Nanobody mutants against an HTH cro/C1-type domain-containing protein: what each replacement does at the interface

Target, HTH cro/C1-type domain-containing protein (Sinorhizobium/Ensifer group): MSRGSLKDNTAETDIRIGQRIRHFRQAQGLSQTDLASAVGVTFQQMQKYEKGTNRVSTSALILICKTLGITPNDVIGQFFEQEPASAASRLVEESAALKSTLAEIRRRIAA
Starting nanobody, numbered straight along the chain: QVQLQESGGGLVQAGGSLRLSCAASGSTSGIIRWGWYRQAPGKQREFVAISVDDFIQYAGSVKGRFTISRDNAKNTVYLQMNSLEPEDTAVYYCNVVQNRQGYWGQGTQVTVSA

Computed backbone of the complex, before any changes:
């Protein structure tokens, strides 16, 4: 039968999602019990989320993100990194940011 | 860094009310989540309430009795605690998230006598 099941194809993704959740929880000085209680799951379920052995549903991710005061992009944005062909776009964005910063500095000096 | 100061704790009889305050000072820009946790002697710290933008969440044990609110102009969050029970006795801690980092107050004691 199929070798490319959804579970097999997303296993590494679930691990990386769990690692990001743990990163932000730890940065906020919260235990797994603290986060679990705020979300309304058991300590064991939260531990499995962070290890990636239990899949985090979209609704659960939304609640976790709200509880941690972060956005979904903080957790899943890593999977939407720019392709190498987008390097020019990144340089344009960086140039625009530098130009904006310089313009702000010049306005402050002229005042 | 942000600095947090809780106040409003004390001794109250069962059925009574208290209002806790947590004032943020210092570098306060970028605070996006306000929360209350509590810890009774010999127990793990437990969630009480959070406020993030329009999102508010309460622990089941306090829902309907406690109300979190905030005054952004004063950089202060409140916890109105009504119908207090002896099981609400704990040190109550304020917690905020600023720039994805968490900060905790030193806590205020709430004691509910029978």
């Amino acid at each position: 039968m199929s070798r490319g099941s959804l579970k097999d194809n997303t296993a590494e993704t679930d691990i990386r999602i769990g690692q990001r959740i743990r990163h932000f929880r730890q940065a906020q000085g919260l235990s797994q019990t603290d986060l679990a209680s705020a979300v309304g799951v058991t300590f064991q379920q939260m531990q499995k989320y962070e290890k990636g052995t239990n899949r985090v549903s979209t609704s659960a991710l939304i609640l976790i993100c709200k509880t941690l005061g972060i956005t979904p992009n903080d957790v899943i944005g890593q999977f939407f990194e720019q392709e190498p062909a987008s390097a020019a776009s990144r340089l344009v964005e960086e140039s625009a940011a530098l130009k904006s910063t310089l313009a702000e500095i010049r306005r402050r000096i002229a005042a | 860094q942000v600095q947090l100061q809780e106040s409003g704790g004390g001794l109250v009889q069962a059925g009574g009310s208290l209002r806790l305050s947590c004032a943020a000072s210092g570098s306060t820009s970028g605070i996006i989540r306000w929360g209350w946790y509590r810890q009774a002697p010999g127990k793990q710290r437990e969630f009480v309430a959070i406020s993030v933008d329009d999102f508010i969440q309460y622990a089941g044990s306090v829902k309907g009795r406690f109300t979190i609110s905030r005054d952004n102009a004063k950089n202060t969050v409140y916890l109105q605690m009504n119908s207090l029970e002896p099981e609400d006795t704990a040190v109550y801690y304020c917690n905020v998230v600023q720039n994805r980092q968490g900060y905790w107050g030193q806590g205020t004691q709430v004691t509910v006598s029978a």

Everything below is computed, not measured: the structures are models, and each change in binding reflects how favorably a structure prediction model scores that variant's interface.

1. The first mutant is F55M, made on the starting sequence. Predicted affinity stays essentially the same, so the starting sequence remains the parent sequence. Position 55 sits in CDR2, where the nanobody's Phe55 lies against Leu63 and Lys66 on a target helix. Met55 covers the same two residues. Both side chains are large and nonpolar, which probably explains why one can stand in for the other. The aromatic ring itself doesn't seem to be essential here.

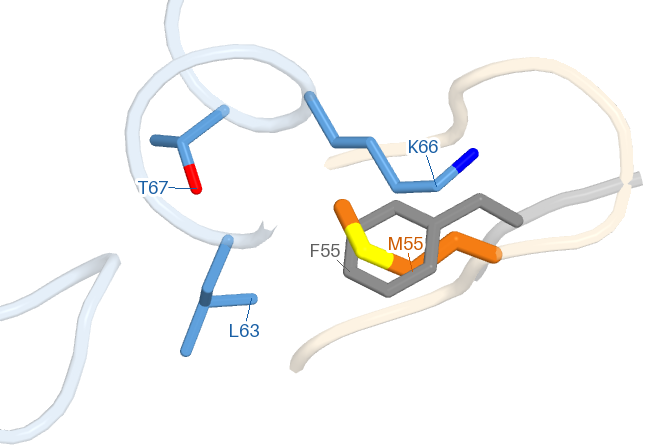
Close-up of F55M with target residues Leu63, Lys66 and Thr67; the old side chain is gray, the new one orange and the target's residues blue. These views use one predicted model apiece and draw its polar contacts as dashes; only those that persist from model to model count as bonds in the text.

2. Next comes the double mutant S29F/Q101V. It leaves predicted affinity about where it was, and the parent sequence doesn't change. Ser29, in CDR1, has no steady contact with the target, and neither does Phe29: a bulky ring is added, but it finds nothing to rest on. Gln101, in CDR3, only grazes the target's Ala27 and Gln28, and Val101 does the same. With so little contact at either position before or after, a flat result is what one would expect.

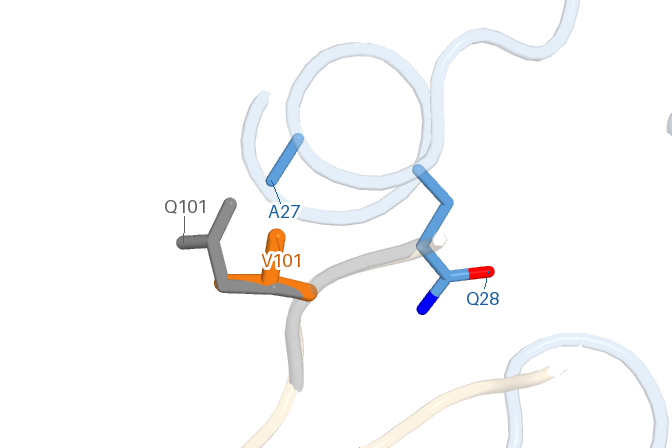
Close-up of Q101V with target residues Ala27 and Gln28, the old binder laid onto the new pose.

3. R33W/F55D changes CDR1 and CDR2 together. Predicted affinity decreases sharply, and the parent sequence is kept. In the parent, the side chain of Arg33 hydrogen-bonds to the backbone of the target's Thr67, while Phe55 covers Leu63 and Lys66. In the mutant, neither Trp33 nor Asp55 is placed with confidence, so no new contacts can be read. Asp55 is small and charged, and probably can't replace the nonpolar cover that phenylalanine gives Leu63. Still, the two replacements come together, and this mutant can't say how much of the loss belongs to each.

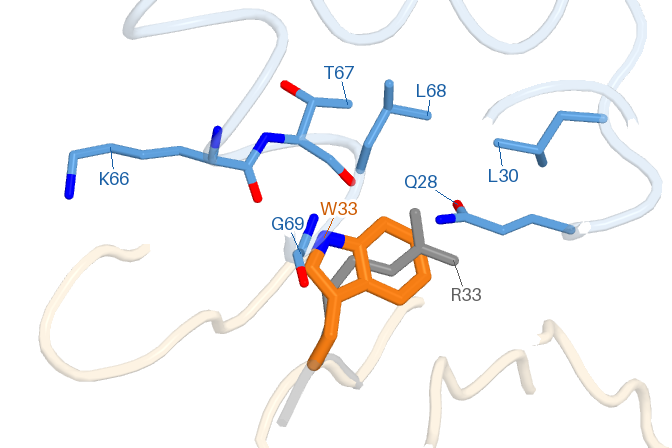
Close-up of R33W with target residues Gln28, Leu30, Lys66, Thr67, Leu68 and Gly69, the variant laid onto the earlier design's pose.

4. G102N is a single replacement in CDR3. Predicted affinity falls a long way, so the parent sequence stands. Gly102 makes a backbone-to-backbone hydrogen bond with the target's Ala27, which means the nanobody chain itself runs close to the target helix here. Asn102 could in principle make the same backbone bond, but the model no longer places the residue with confidence. The likely problem is size: glycine has no side chain, and asparagine brings one into a tight spot.

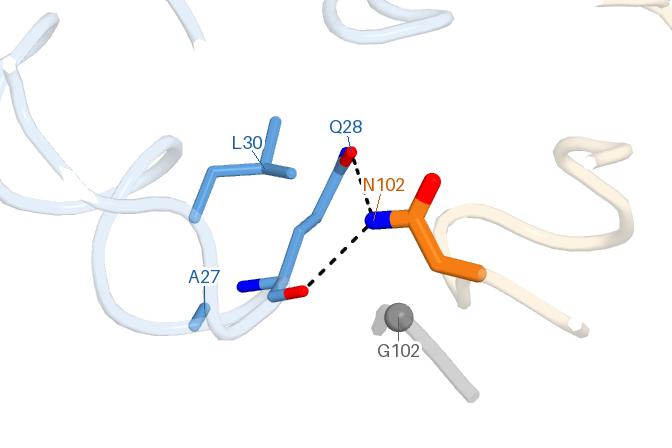
Close-up of G102N with target residues Ala27, Gln28 and Leu30.

5. The mutant F55R/N95I pairs a CDR2 replacement with one in CDR3. Its predicted affinity is far lower, and the parent sequence carries on unchanged. Phe55 starts out against Leu63 and Lys66, while Asn95 makes only a light contact with the target's Gln28. Neither Arg55 nor Ile95 gets a reliable placement. A charged arginine is probably a poor substitute for phenylalanine's nonpolar surface over Leu63, but Ile95 arrives at the same time, so the blame can't be assigned to either one.

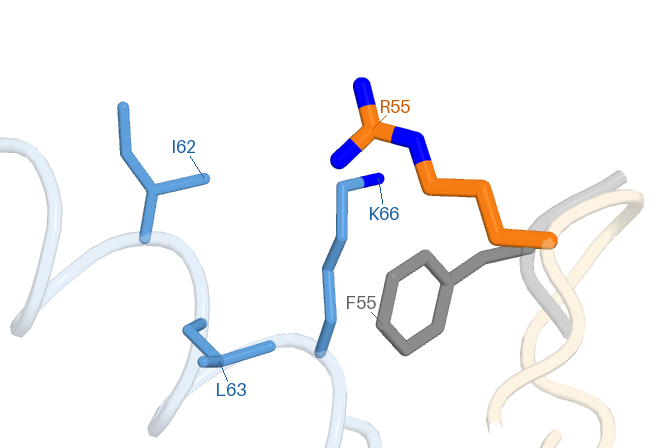
Close-up of F55R with target residues Ile62, Leu63 and Lys66, the variant laid onto the earlier design's pose.

6. R33D tests CDR1 position 33 by itself. The outcome is a large decrease in predicted affinity, and the parent sequence is retained. Arg33 uses its side chain to hydrogen-bond to the backbone of Thr67, near the end of a target helix. Asp33 has no confident position in the model, so that bond can't be counted on. Aspartate is shorter than arginine and carries the opposite charge, so it probably can't take over the same role. Here the loss does belong to one replacement.

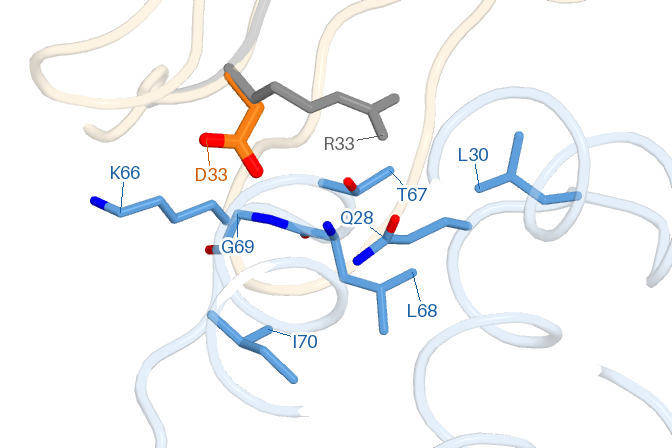
Close-up of R33D with target residues Gln28, Leu30, Lys66, Thr67, Leu68, Gly69 and Ile70, the variant laid onto the earlier design's pose.

7. R33E/V97E places a glutamate in CDR1 and another in CDR3. Predicted affinity drops heavily, and the parent sequence is still the starting one. Before the change, Arg33 bonds to the backbone of Thr67 and Val97 rests against the target's Gln28. Afterwards, neither glutamate is confidently placed. The result agrees with R33D in suggesting that an acidic side chain suits position 33 badly. Glu97 also swaps a nonpolar side chain for a charged one, however, and its share of the damage is unknown.

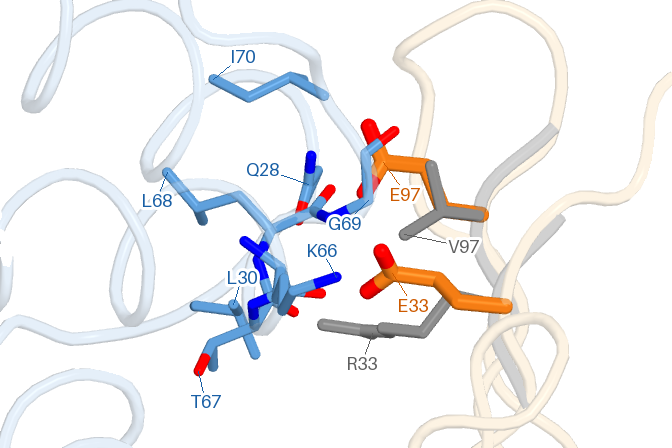
Close-up of R33E/V97E with target residues Gln28, Leu30, Lys66, Thr67, Leu68, Gly69 and Ile70, the variant laid onto the earlier design's pose.

8. F55Y returns to CDR2 with a single replacement. Predicted affinity is practically unchanged, and the parent sequence stays as it is. Tyr55 rests on Leu63 and Lys66 just as Phe55 does. The two side chains differ only by a hydroxyl group, so the ring can still cover the target's helix, and the added polar group appears to be tolerated without earning anything.

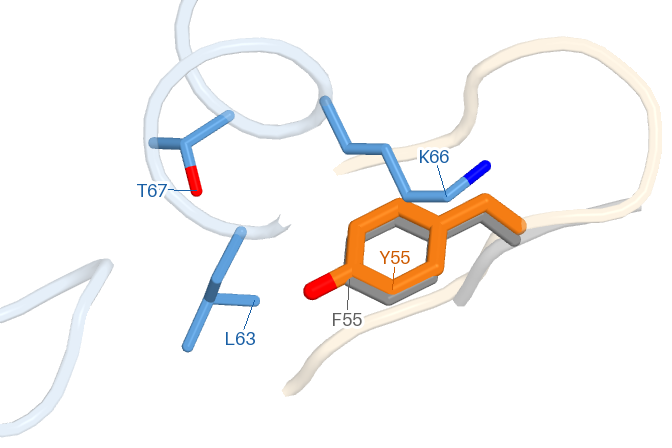
Close-up of F55Y with target residues Leu63, Lys66 and Thr67.

9. I32L is a conservative replacement in CDR1. There is no real change in predicted affinity, and the parent sequence is not replaced. Ile32 sits against Gly69, in a loop of the target, and with Leu32 that contact thins to a light touch. The two side chains are equally nonpolar and nearly the same size, which fits the flat result. It also suggests that this particular contact contributes little.

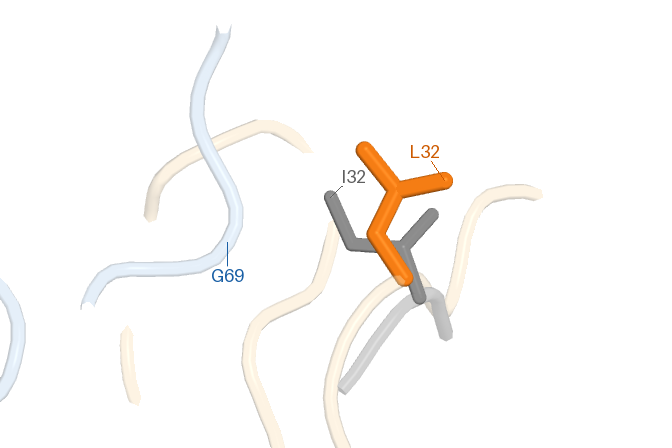
Close-up of I32L with target residue Gly69.

10. V52Y/Q57N makes two replacements in CDR2. Predicted affinity increases, and this mutant becomes the new parent sequence. Val52 only brushes the target's Lys66, whereas Tyr52 lies firmly against it. Gln57 has a slight contact with Ala38, whereas the side chain of Asn57 hydrogen-bonds to that residue's backbone. Elsewhere, the nanobody's Val97 now also rests against Gly69. A larger aromatic side chain at 52 plausibly gives more contact surface, but the two replacements arrive together, and the gain can't be divided between them.

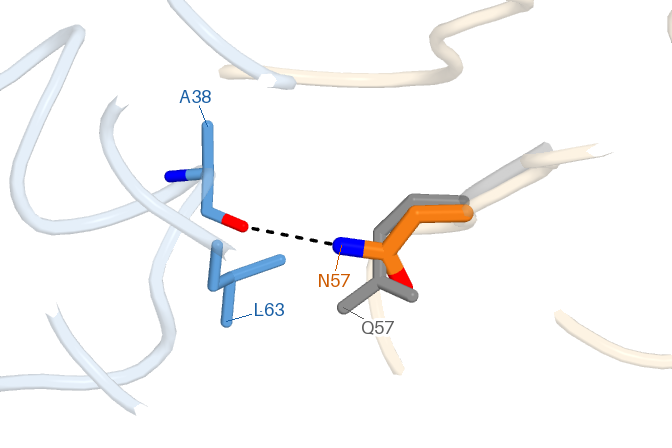
Close-up of Q57N with target residues Ala38 and Leu63.

11. R100F, in CDR3, is made on the parent carrying V52Y/Q57N. Predicted affinity decreases, though less drastically than in the worst mutants so far, and the parent sequence is kept. Arg100 rests against Phe24 and Asp74 and forms a salt bridge with Asp74. Phe100 keeps the contact with Phe24 and adds one with Ile70, but it has no charge to pair with Asp74. Losing that salt bridge is the likely cost. Nearby, Tyr52 gains contact with Gly69 while Val97 loses it.

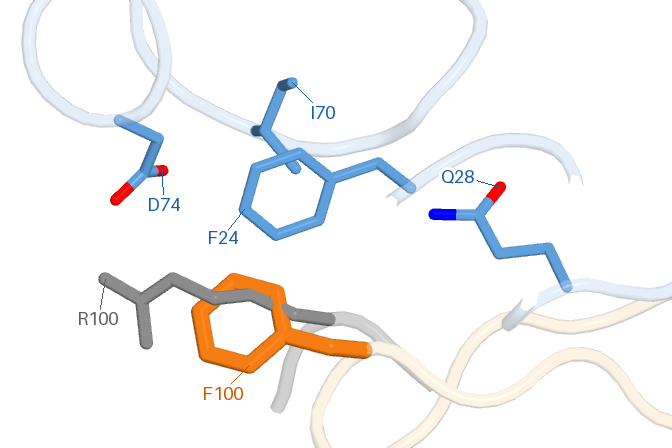
Close-up of R100F with target residues Phe24, Gln28, Ile70 and Asp74.

12. Q101V appears again, this time alone and on the newer parent. Predicted affinity holds steady, and the parent sequence remains in place. Gln101 and Val101 both make only marginal contact with the target's Ala27 and Gln28. Swapping a polar side chain for a nonpolar one matters little when neither is pressed against the target, and this agrees with the earlier double mutant.

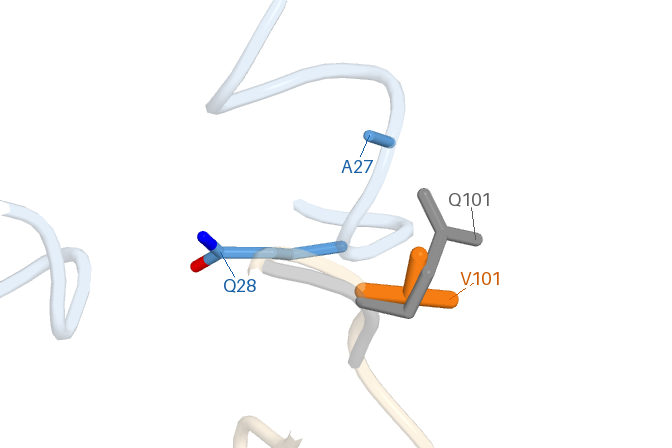
Close-up of Q101V with target residues Ala27 and Gln28.

13. R33Y puts an aromatic residue at CDR1 position 33. Predicted affinity increases, and the mutant is carried forward as the parent sequence. Arg33 hydrogen-bonds to the backbone of Thr67 and rests on Gly69. Tyr33 does both and also lies against Thr67 itself. Around it, Tyr52 gains contact with Gly69 and a side-chain hydrogen bond to the backbone of Ile70, while Ile32 lets go of Gly69. Tyrosine probably suits the spot because it combines a broad ring with a polar group, so it can cover the surface and still hydrogen-bond.

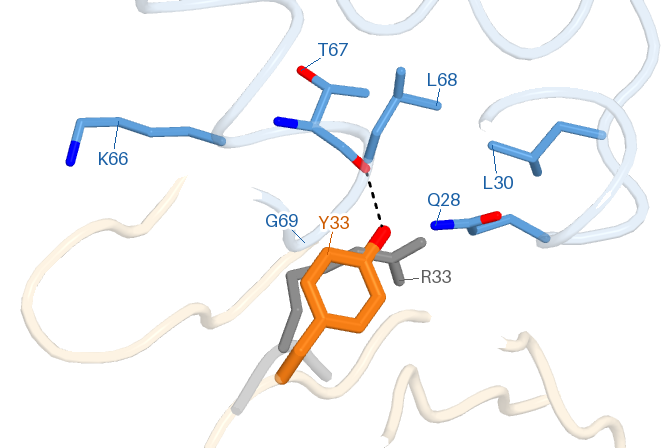
Close-up of R33Y with target residues Gln28, Leu30, Lys66, Thr67, Leu68 and Gly69.

14. F55L/N95Y combines CDR2 and CDR3 replacements on the parent that now has Tyr33. Predicted affinity decreases greatly, and the parent sequence is unchanged. Phe55 again begins against Leu63 and Lys66, and Asn95 has only a faint contact with Gln28. Neither new side chain is placed with confidence. Leucine is nonpolar, like the methionine that is tolerated at 55, so its chemistry offers no obvious reason for such a loss. Tyr95 is much bulkier than asparagine and may be the trouble, but nothing here separates the two.

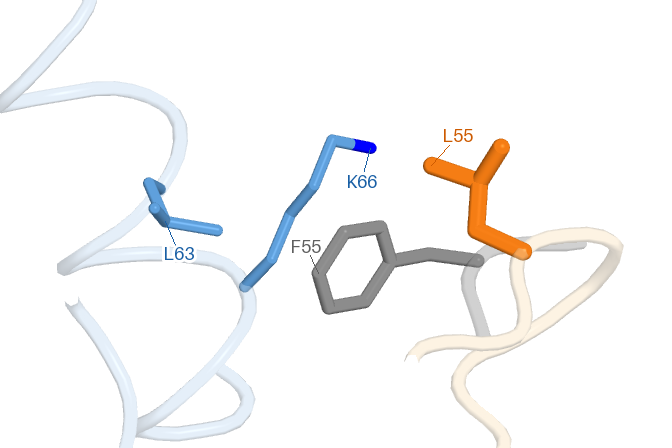
Close-up of F55L with target residues Leu63 and Lys66.

15. F55Y/G102N joins two replacements already seen separately. Predicted affinity plunges, and the parent sequence is retained. The contacts at stake are those of Phe55 with Leu63 and Lys66, and the backbone-to-backbone bond between Gly102 and Ala27. Neither Tyr55 nor Asn102 has a dependable position in the model. On an earlier parent, F55Y alone is neutral and G102N alone is very costly, so Asn102 is the more likely cause, with the caution that the background has changed since.

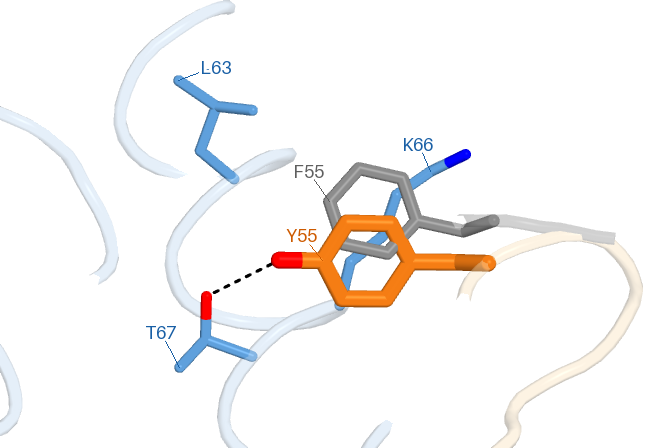
Close-up of F55Y with target residues Leu63, Lys66 and Thr67.

16. Y52P/F55D alters two CDR2 positions at once. The result is a severe decrease in predicted affinity, and the parent sequence is kept. Tyr52 touches Lys66, Gly69 and Ile70 and hydrogen-bonds through its side chain to the backbone of Ile70, while Phe55 covers Leu63 and Lys66. Neither Pro52 nor Asp55 can be placed reliably. Together the replacements remove two aromatic rings from the same patch of the target, which probably leaves it poorly covered. Their separate effects remain unknown.

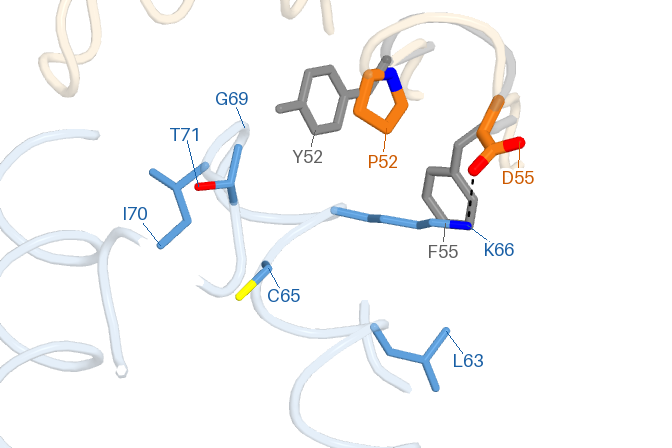
Close-up of Y52P/F55D with target residues Leu63, Cys65, Lys66, Gly69, Ile70 and Thr71.

17. I50P is a single replacement, also in CDR2. Predicted affinity increases, and the mutant becomes the parent sequence. The contacts don't explain why. Ile50 rests against Thr67, but Pro50 has no steady contact with the target at all. Tyr33 gives up its bond to the backbone of Thr67 and gains one to Gln28. Tyr37, in the framework, no longer sits against Asp34, and Tyr52 loses its bond to the backbone of Ile70. On balance more contacts disappear than form, so the benefit has to be taken as a prediction without a visible cause.

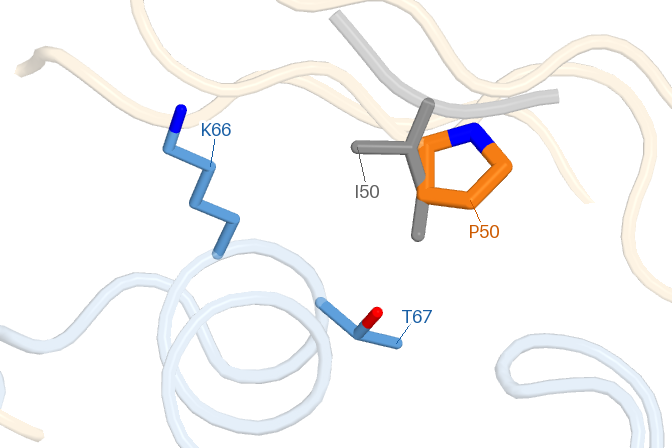
Close-up of I50P with target residues Lys66 and Thr67.

18. Y52G strips the side chain from CDR2 position 52 on the parent with Pro50. Predicted affinity decreases by a large margin, and the parent sequence stays. Tyr52 lies against Lys66 and Gly69, while Gly52 has no steady contact with the target. Other contacts shift too: Tyr37 meets Asp34, Gln44 meets Thr33, and the backbone of Phe47 hydrogen-bonds to Ser37, while Tyr33 loses its bond to Gln28. These gains don't make up for the change. The simplest reading is that the tyrosine's broad surface is missed.

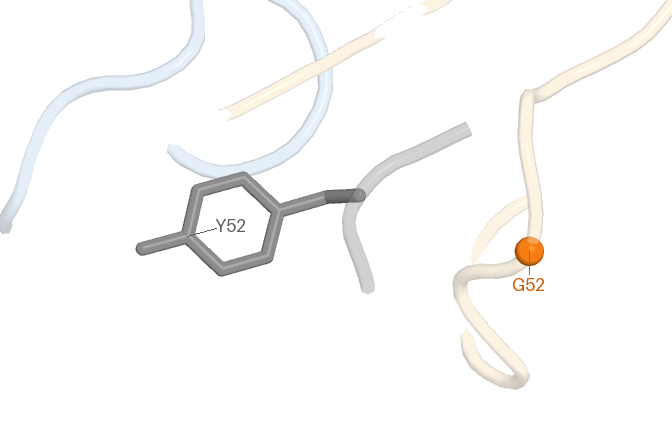
Close-up of Y52G, the old binder laid onto the new pose, with no target residue close enough to be drawn.

19. N57Y replaces a small polar residue in CDR2 with a large aromatic one. Predicted affinity is sharply reduced, and the parent sequence is kept. The side chain of Asn57 hydrogen-bonds to the backbone of the target's Ala38. Tyr57 has no trustworthy position in the model, so nothing shows that it keeps this bond. Tyrosine is also polar, so size is the more likely obstacle: the ring probably needs more room than the asparagine does.

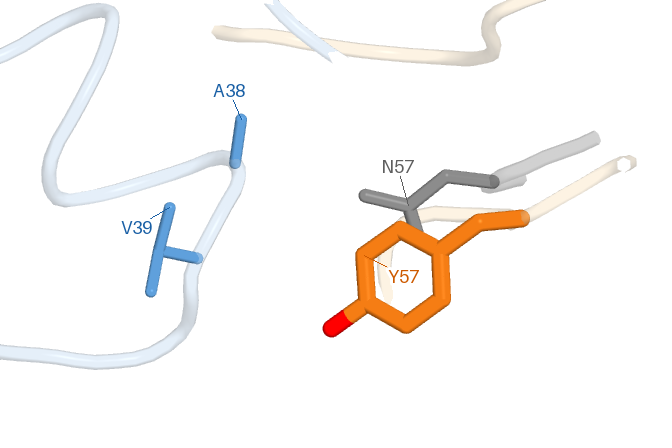
Close-up of N57Y with target residues Ala38 and Val39.

The best design overall is the I50P mutant, which carries R33Y/I50P/V52Y/Q57N relative to the starting nanobody. Its predicted affinity is far higher than the starting sequence's, and its modelled interface is confident.

Best design: QVQLQESGGGLVQAGGSLRLSCAASGSTSGIIYWGWYRQAPGKQREFVAPSYDDFINYAGSVKGRFTISRDNAKNTVYLQMNSLEPEDTAVYYCNVVQNRQGYWGQGTQVTVSA

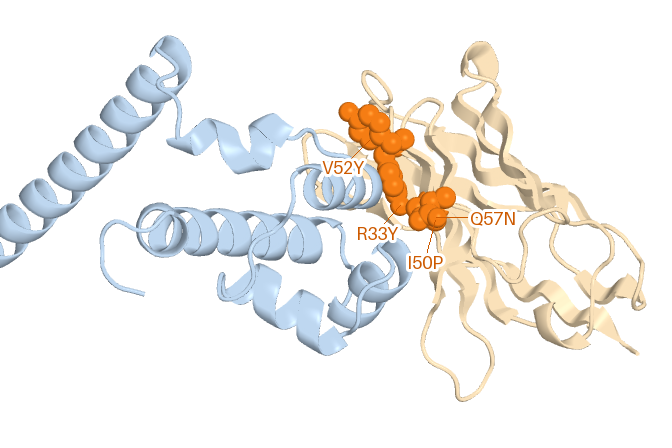
The whole final complex, with the target in pale blue, the binder in pale orange and the side chains that differ from the start as orange spheres.

What does this target want from a binder? The predictions favor an aromatic patch in CDR1 and CDR2, set against the target's helix at Leu63 to Thr67 and the loop that follows it. Position 33 does best as tyrosine. Arginine is workable, aspartate is very costly, and glutamate fails in a pair. Tryptophan there is seen only in a failing pair, so it stays unresolved. Position 52 favors tyrosine, and glycine is a poor choice. Position 55 needs a good-sized nonpolar or aromatic side chain: phenylalanine, methionine and tyrosine score alike, while aspartate and arginine appear only in failing pairs.

Smaller features matter as well. Position 57 favors asparagine, which bonds to the backbone of Ala38, and tyrosine is best avoided. Position 102 should stay glycine, close to Ala27. Position 100 should keep arginine for its salt bridge with Asp74. Proline at position 50 is favored, for reasons the contacts don't reveal. Positions 32 and 101 tolerate the similar or modest replacements tried.

Some questions stay open. Replacements at 95 and 97 are tried only in failing pairs, so their own effects are unknown. In the framework, Tyr37, Arg45, Phe47 and Trp104 also touch the target in the final model, with Arg45 pairing with Asp34, but none of them is ever replaced. Keeping them is the cautious choice, not a tested one.